Side-chain changes in a minibinder for a Pseudomonas OmpA-like domain-containing protein

The target, taken from a Pseudomonas OmpA-like domain-containing protein, has the sequence: MKEELRQKGMDATTSLDTVTGRQMMTIQAPSDIAFSTASADLQPAAFQGLSAIANALKDQPNLRLEITGHTDSKGSLQFNNMLSYARAQAVAQYLYAAGVPARAIAVRGVGPSMPIATDSTAQGRAQNRRVEIQIKQG

The starting design, a 64-residue minibinder, has the sequence: MKLSLPFKIQDFLKKYREDDPEEFFDMIKLLLFIVRASNFPEEEKERAIRILEEELERARRRLQ

Structure prediction before any mutation:
């Protein structure tokens, strides 16, 4: 799964969930690949990676997904909060349609409040424009 | 007391209608997506969608 996701531009890392002490996985999906500008319309380039995630989770009833949308800091705060939430929800809808139970999926948008790179460069802003999918045991 | 979805939509539109017209137009499109994906009762969703579609057309004309 990790190598297939990397081939689709979705970086996946494994870490320790400090609350439970169990393994968790964080997948970062670049929004520039997954969505059109200023929209929550998923592009076909995202489908194979998201389907791989859904297939890995179908037989895992104890797993939970937290899907968090992020933006860079360009544009108004209200718009970015809505965009990040709508993008996370679009990912959740795709995973639900692919067989992930709705009760396993939590969605939020945080706009620009949790950057992973500097907003002062185009490269940093591109890294901040992302949807993060955290897969952890429930 | 919870307000109905059509009321919440009208309140949002009133608050942001005079802001950046391109952002407002995109906000309406995002709201349509969010409302369609929501768990609100279908009758409330239909009313909210009608309100949003009318506002979308007005906002589109303002950008021309």
């Amino acid at each position: 799964m990790k190598e297939e996701l990397r081939q689709k531009g979705m970086d996946a890392t494994t870490s320790l969930d400090t609350v439970t002490g169990r393994q968790m996985m964080t997948i970062q999906a670049p929004s520039d690949i997954a969505f059109s500008t200023a929209s929550a319309d998923l592009q076909p380039a995202a489908f194979q990676g998201l389907s791989a995630i859904a297939n890995a989770l179908k037989d895992q009833p104890n797993l939970r997904l937290e899907i968090t949308g992020h933006t860079d800091s360009k544009g108004s705060l209200q718009f970015n909060n809505m965009l990040s939430y709508a993008r996370a929800q679009a990912v959740a809808q795709y995973l639900y349609a692919a067989g992930v139970p709705a009760r396993a999926i939590a969605v939020r948008g945080v706009g620009p409040s949790m950057p992973i790179a500097t907003d002062s460069t185009a490269q940093g802003r591109a890294q901040n424009r992302r949807v993060e999918i955290q897969i952890k045991q429930g | 007391m919870k307000l109905s979805l059509p009321f919440k939509i009208q309140d949002f539109l009133k608050k942001y209608r005079e802001d950046d017209p391109e952002e407002f137009f995109d906000m309406i499109k995002l709201l349509l997506f969010i409302v369609r994906a929501s768990n609100f009762p279908e009758e409330e969703k239909e009313r909210a969608i009608r309100i949003l579609e009318e506002e979308l057309e007005r906002a589109r004309r303002r950008l021309q």

The site is a helical surface of the target running from Q78 to Q93, bordered by loop residues A38 to A40, G75 and S76. Its middle is largely nonpolar, formed by F79, M82, L83, Y85 and A86. The binder meets it mainly with its second helix, through E23, D26, M27, L30, L31, F33, I34 and A37, while the first helix adds F12 and Y16. All structures and binding outcomes here are computed predictions, not measurements. Each mutant is made from, and compared with, the best design so far, called the incumbent.

After L31F, the binder is expected to show a large loss in affinity relative to the starting design, which remains the incumbent. L31, on the second helix, rests against target M82, and with phenylalanine there the model finds no reliable placement for the binder. The ring may be too bulky for this position.

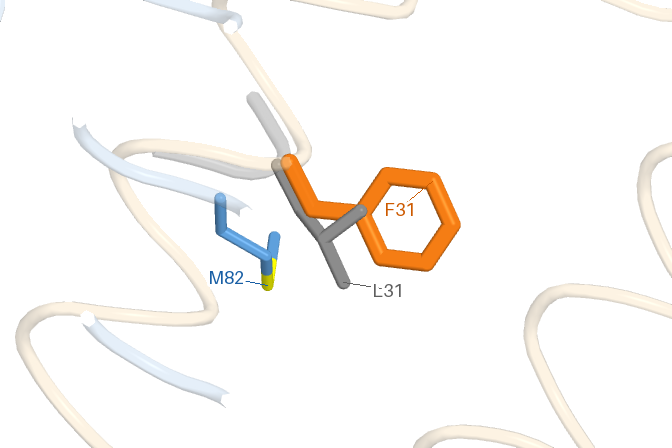
L31F beside target M82, with the old side chain in gray, the new one in orange and the target residue in blue. Dashes in these pictures mark polar contacts in a single prediction; the description keeps to bonds found in a majority of the models.

By the model's reckoning, the I34L mutant is a much stronger binder than the incumbent. Leucine lies against target Y85 and A86, as isoleucine does, and binder D26 gains a contact with target A38. Moving the side-chain branch away from the backbone may let the helix settle better on this surface. I34L is carried forward.

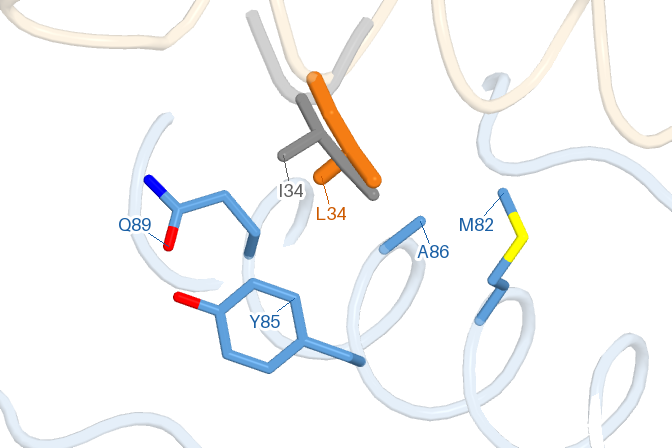
I34L with target M82, Y85, A86 and Q89.

Against the new incumbent, L30I is predicted to leave binding about the same. L30 sits in the middle of the interface, touching target S39, F79, M82 and L83. Isoleucine loses S39 but keeps the nonpolar partners, which are probably the more important ones. Leucine stays.

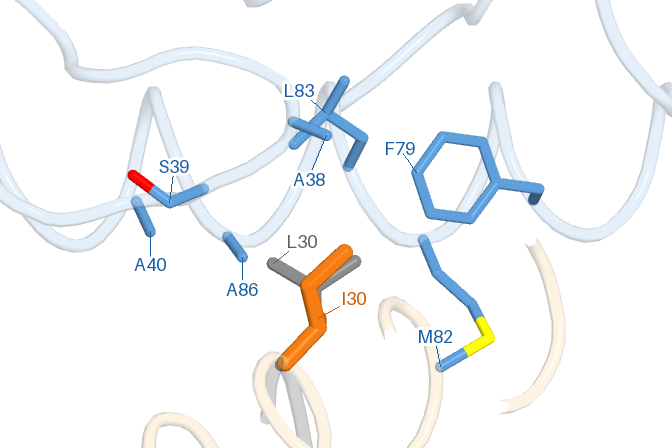
L30I among target A38, S39, A40, F79, M82, L83 and A86.

When E23S is introduced, the modelled complex is far weaker. E23, early in the second helix, hydrogen-bonds to both the backbone and the side chain of target S76 and leans on F79. The serine mutant cannot be placed with confidence, perhaps because its short side chain fails to reach that loop.

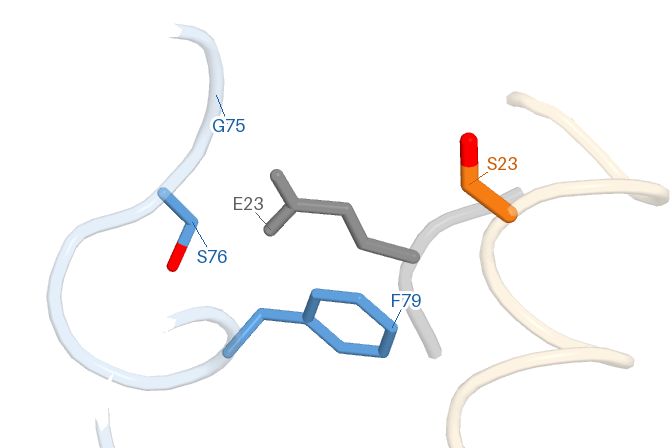
E23S near target G75, S76 and F79.

After D26W, predicted affinity is roughly level with the incumbent's, and the change is not kept. Tryptophan touches target A38 and F79 just as aspartate does. That such different residues fare alike suggests that this second-helix position has spare room and little need for a charge.

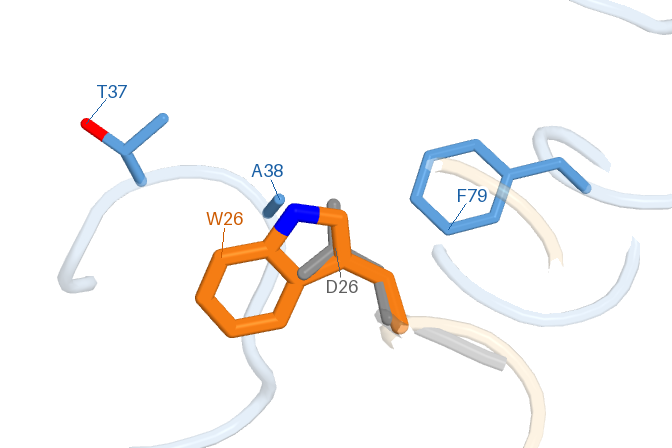
D26W beside target T37, A38 and F79.

The model rates the L30H mutant a much weaker binder than the incumbent. Leucine's contacts with target S39, F79, M82 and L83 give way to an uncertain binding arrangement. Burying histidine's polar ring among mostly nonpolar neighbours is a likely cost.

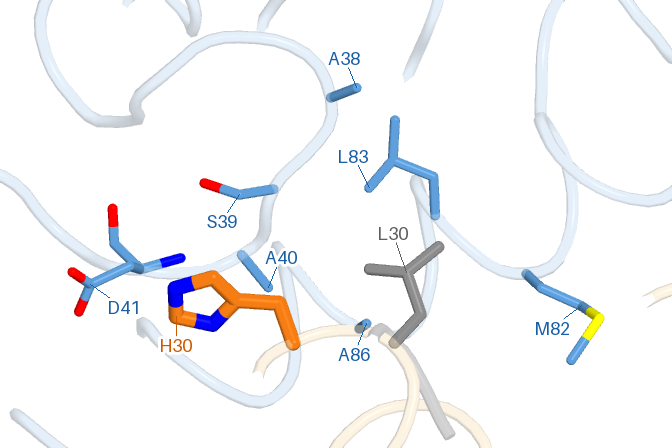
L30H with target A38 to D41, M82, L83 and A86.

Against the incumbent, L34F is predicted to make a far poorer binder. The ring keeps target Y85 and A86 and adds M82, but binder D26, L30 and F33 lose their respective contacts with target A38, S39 and A40. The larger side chain seems to lever the helix away from that loop, so a local gain comes with losses elsewhere.

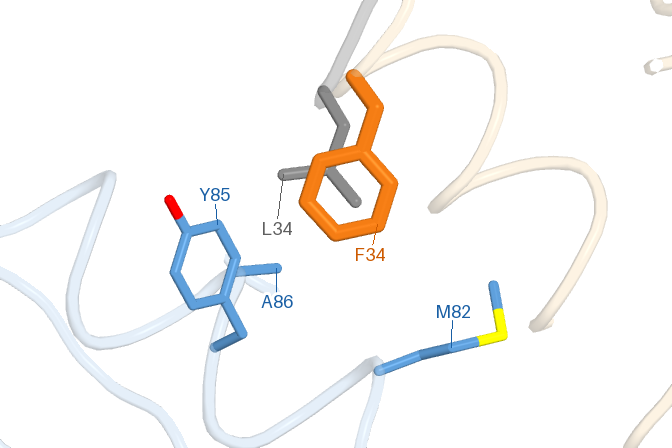
L34F against target M82, Y85 and A86.

When A37G is introduced, the computed complex is about as tight as before. Binder A37, late in the second helix, only grazes target Q89 and Q93, and glycine grazes Q93 alone. The methyl group apparently contributes little, and the incumbent stands.

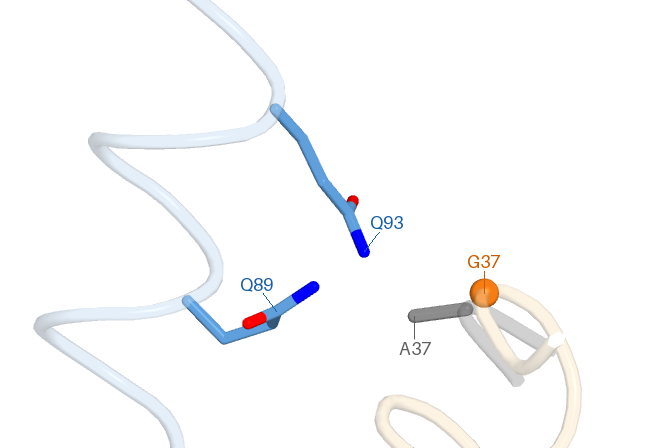
A37G near target Q89 and Q93.

After M27W, the binder is expected to lose much of its affinity. Tryptophan meets the same target residues as methionine, Q78, F79 and M82, but the surrounding contacts shift. Binder L30 gains target A86 and binder L34 gains target M82, while binder F12, E23 and L30 lose their packing against target M82, S76 and S39, respectively. The rigid ring may displace the binder where a flexible chain fits.

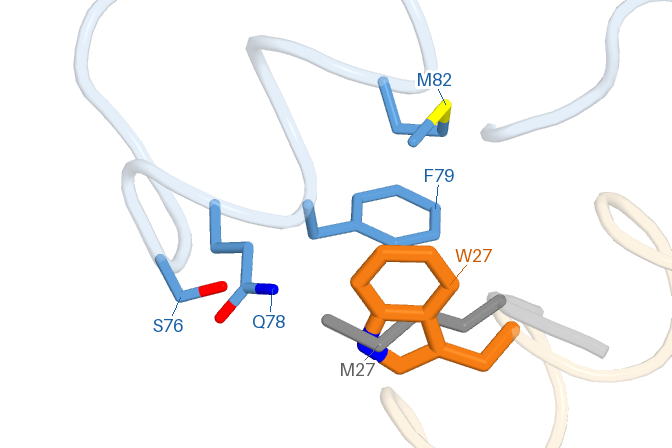
M27W with target S76, Q78, F79 and M82.

By the model's reckoning, the L34M mutant binds far more weakly than the incumbent. Leucine touches target Y85 and A86, whereas methionine retains only A86. Nonpolar character alone seems insufficient here, and leucine's shape probably matches the surface beside the tyrosine better.

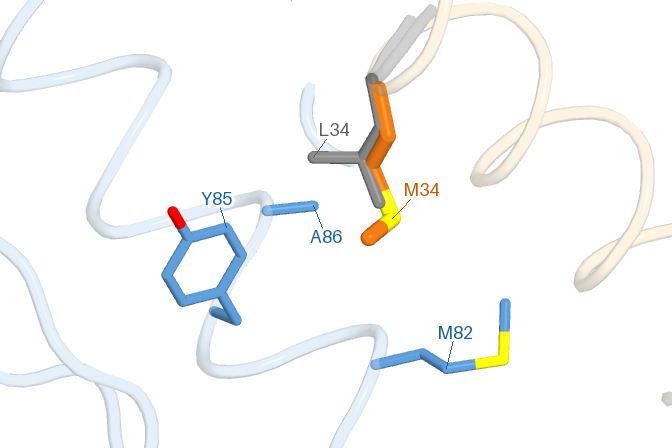
L34M beside target M82, Y85 and A86.

Relative to the incumbent, M27H is predicted to leave a much poorer binder. Methionine lies across target Q78, F79 and M82, while the histidine mutant yields no dependable complex. Taken with the tryptophan result, this suggests that the position suits a pliable nonpolar chain better than a ring.

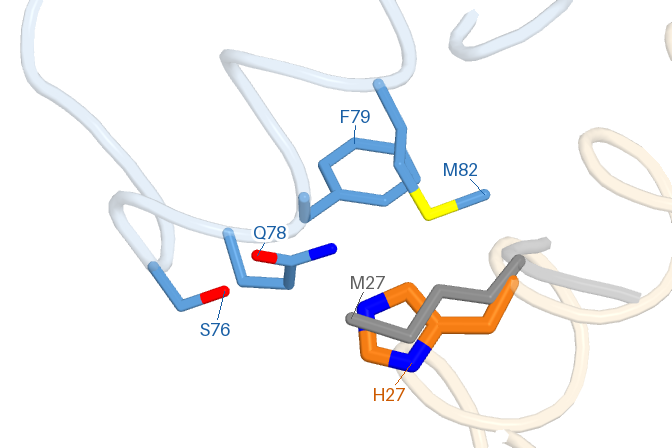
M27H, laid onto the earlier design's pose, with target S76, Q78, F79 and M82.

When F33A is introduced, the predicted complex is much weaker. From the second helix, F33 spans target A40 in the loop and A86, Q89 and A90 on the helical surface. Alanine makes no lasting contact with the target, so the loss plausibly reflects the removal of a broad nonpolar bridge between these parts of the site.

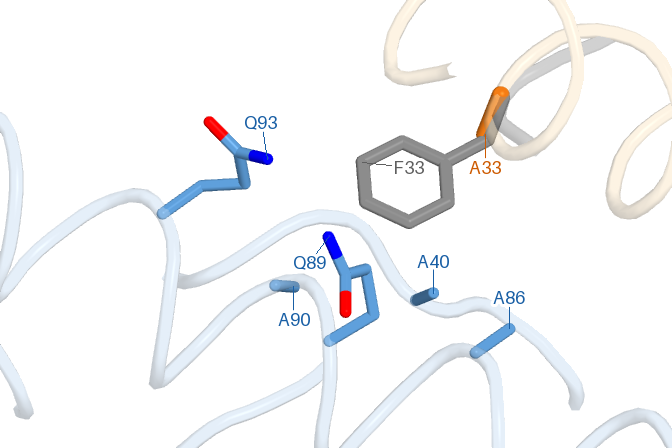
F33A among target A40, A86, Q89, A90 and Q93.

After A37V, the binder shows a predicted gain in affinity over the incumbent. Valine sits against target Q89 and Q93, which alanine only brushes, although binder D26 loses target A38. The added methyl groups probably fill space along the glutamines, whose side chains offer nonpolar carbon beneath their polar tips. A37V joins I34L in the incumbent.

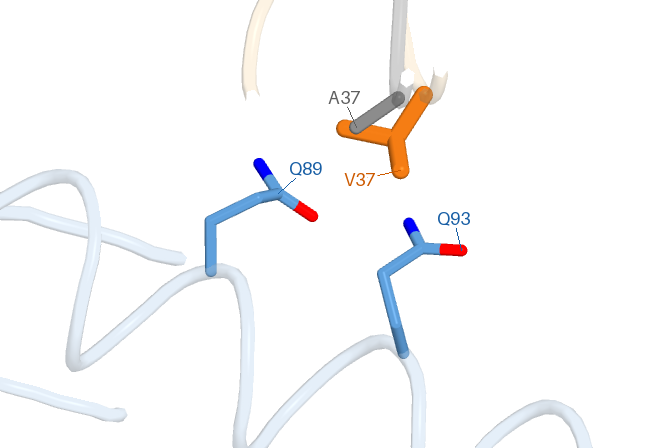
A37V near target Q89 and Q93.

The model judges the L30S mutant a far weaker binder than this incumbent. L30 now touches target A86 as well as S39, F79, M82 and L83, and serine leaves the binder without a trustworthy placement. A small hydroxyl side chain would presumably leave this nonpolar patch unfilled.

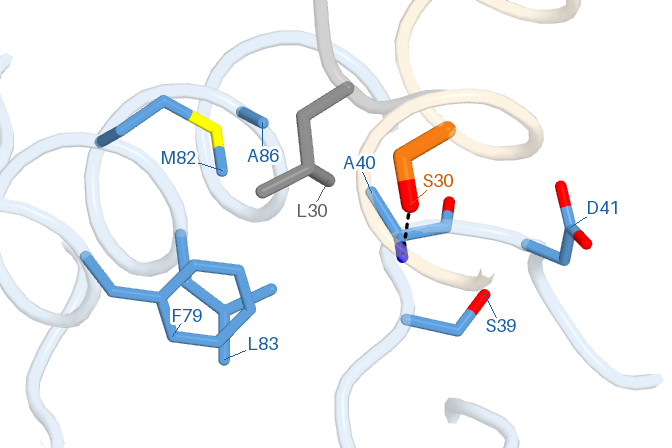
L30S with target S39 to D41, F79, M82, L83 and A86.

Against the incumbent, E23K is predicted to weaken binding greatly. Where glutamate hydrogen-bonds to target S76 and touches F79, lysine gives no well-defined complex. Lysine is long enough but reverses the charge and cannot accept hydrogen bonds, which suggests that the loop needs more than reach.

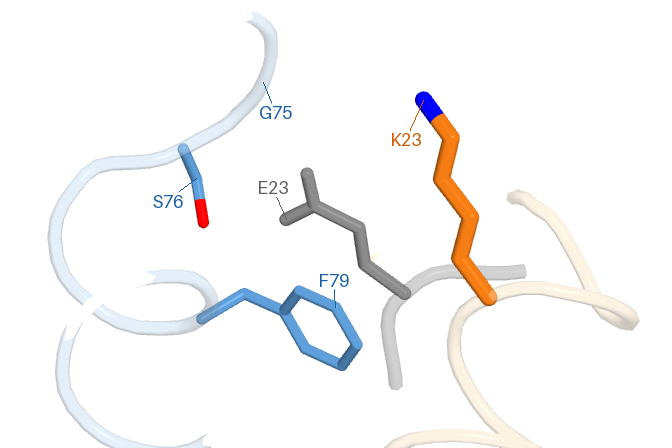
E23K beside target G75, S76 and F79.

When L13I is introduced, the modelled complex is essentially no tighter or weaker. Neither residue at this first-helix position makes a persistent contact with the target. Binder M27 loses target Q78 without evident cost, and the change is not retained.

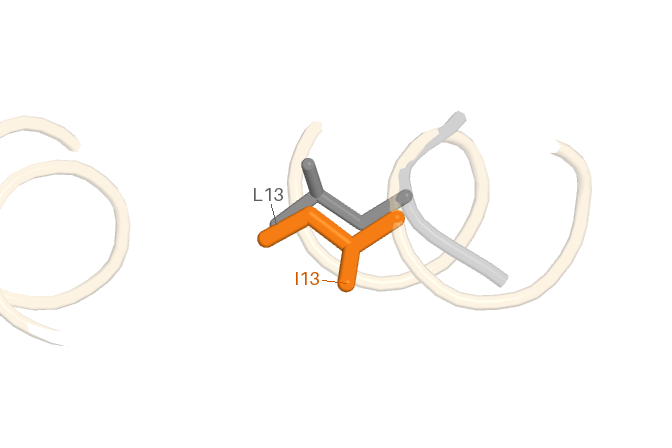
L13I, with no target residue close enough to be drawn.

After E23Y, predicted affinity falls far below the incumbent's. Tyrosine still touches target S76 and F79, adds G75 and keeps the hydrogen bond to the S76 backbone, but the bond to the S76 side chain is gone. Extra surface seems a poor substitute for a carboxylate that engages both parts of the serine.

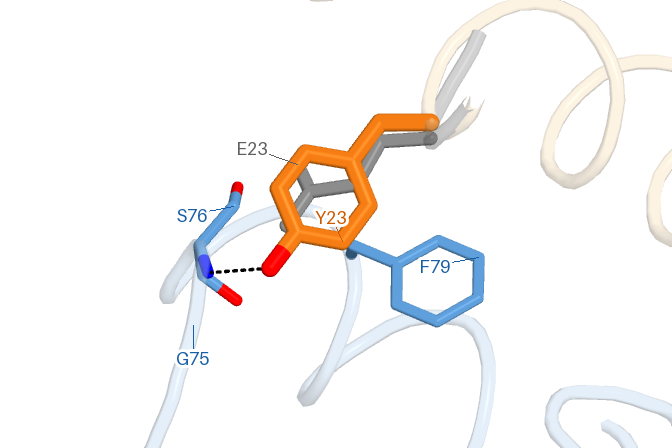
E23Y with target G75, S76 and F79.

By the model's reckoning, the F25Y mutant is about as good a binder as the incumbent. Although position 25 lies on the second helix, neither ring engages the target consistently, so the added hydroxyl probably has little bearing on the interface. Phenylalanine stays.

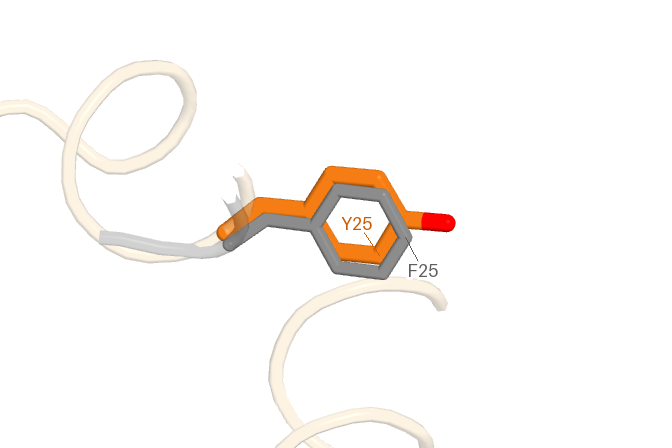
F25Y, with no target residue near enough to be shown.

Against the incumbent, L30D is predicted to give a far poorer binder. Leucine's seat among target S39, F79, M82, L83 and A86 is replaced by no convincing arrangement. Stripping water from a charged group to bury it here is likely to be costly, in keeping with the histidine and serine results.

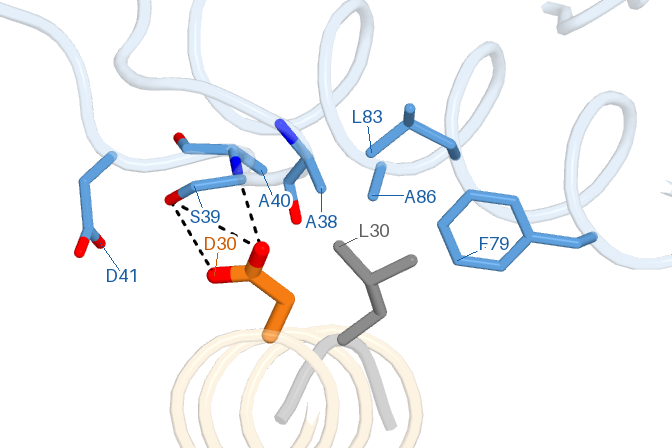
L30D among target A38 to D41, F79, L83 and A86.

The best design overall is I34L+A37V, which has a confidently modelled interface and is predicted to bind far better than the starting design. Its sequence is: MKLSLPFKIQDFLKKYREDDPEEFFDMIKLLLFLVRVSNFPEEEKERAIRILEEELERARRRLQ

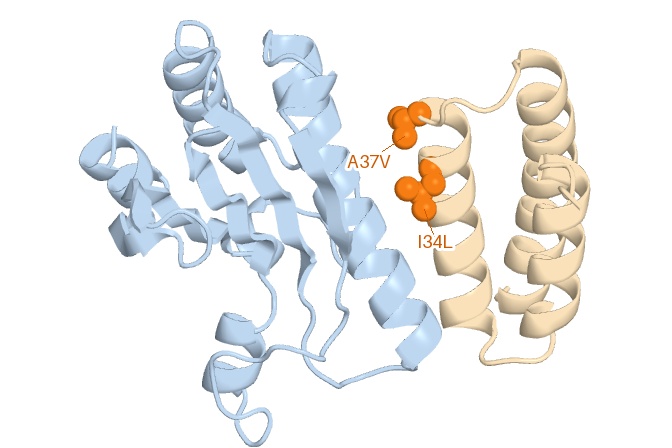
The whole final complex, with the target in pale blue, the binder in pale orange and the side chains changed by I34L+A37V as orange spheres.

Against this target, the predictions favor a closely fitted nonpolar helix face with a polar anchor at one end. The anchor is binder E23, hydrogen-bonded to the backbone and side chain of target S76, and serine, lysine and tyrosine are all poor replacements. In the middle, they favor flexible methionine at binder position 27 and leucine or isoleucine at 30, over target F79 and M82. Further along, they favor phenylalanine at 33 to span the target's loop and helix, leucine in particular at 34 against target Y85 and A86, and valine over smaller residues at 37 beside target Q89 and Q93.

Binder positions 13, 25 and 26 each tolerate the one change tried, without predicted benefit. The changes that the predictions disfavor are polar or charged residues at 30, rings at 27, 31 or 34, methionine at 34, and truncation at 33. Added bulk appears to help where a small residue only just reaches the target, and to be neutral or harmful where contact is already established.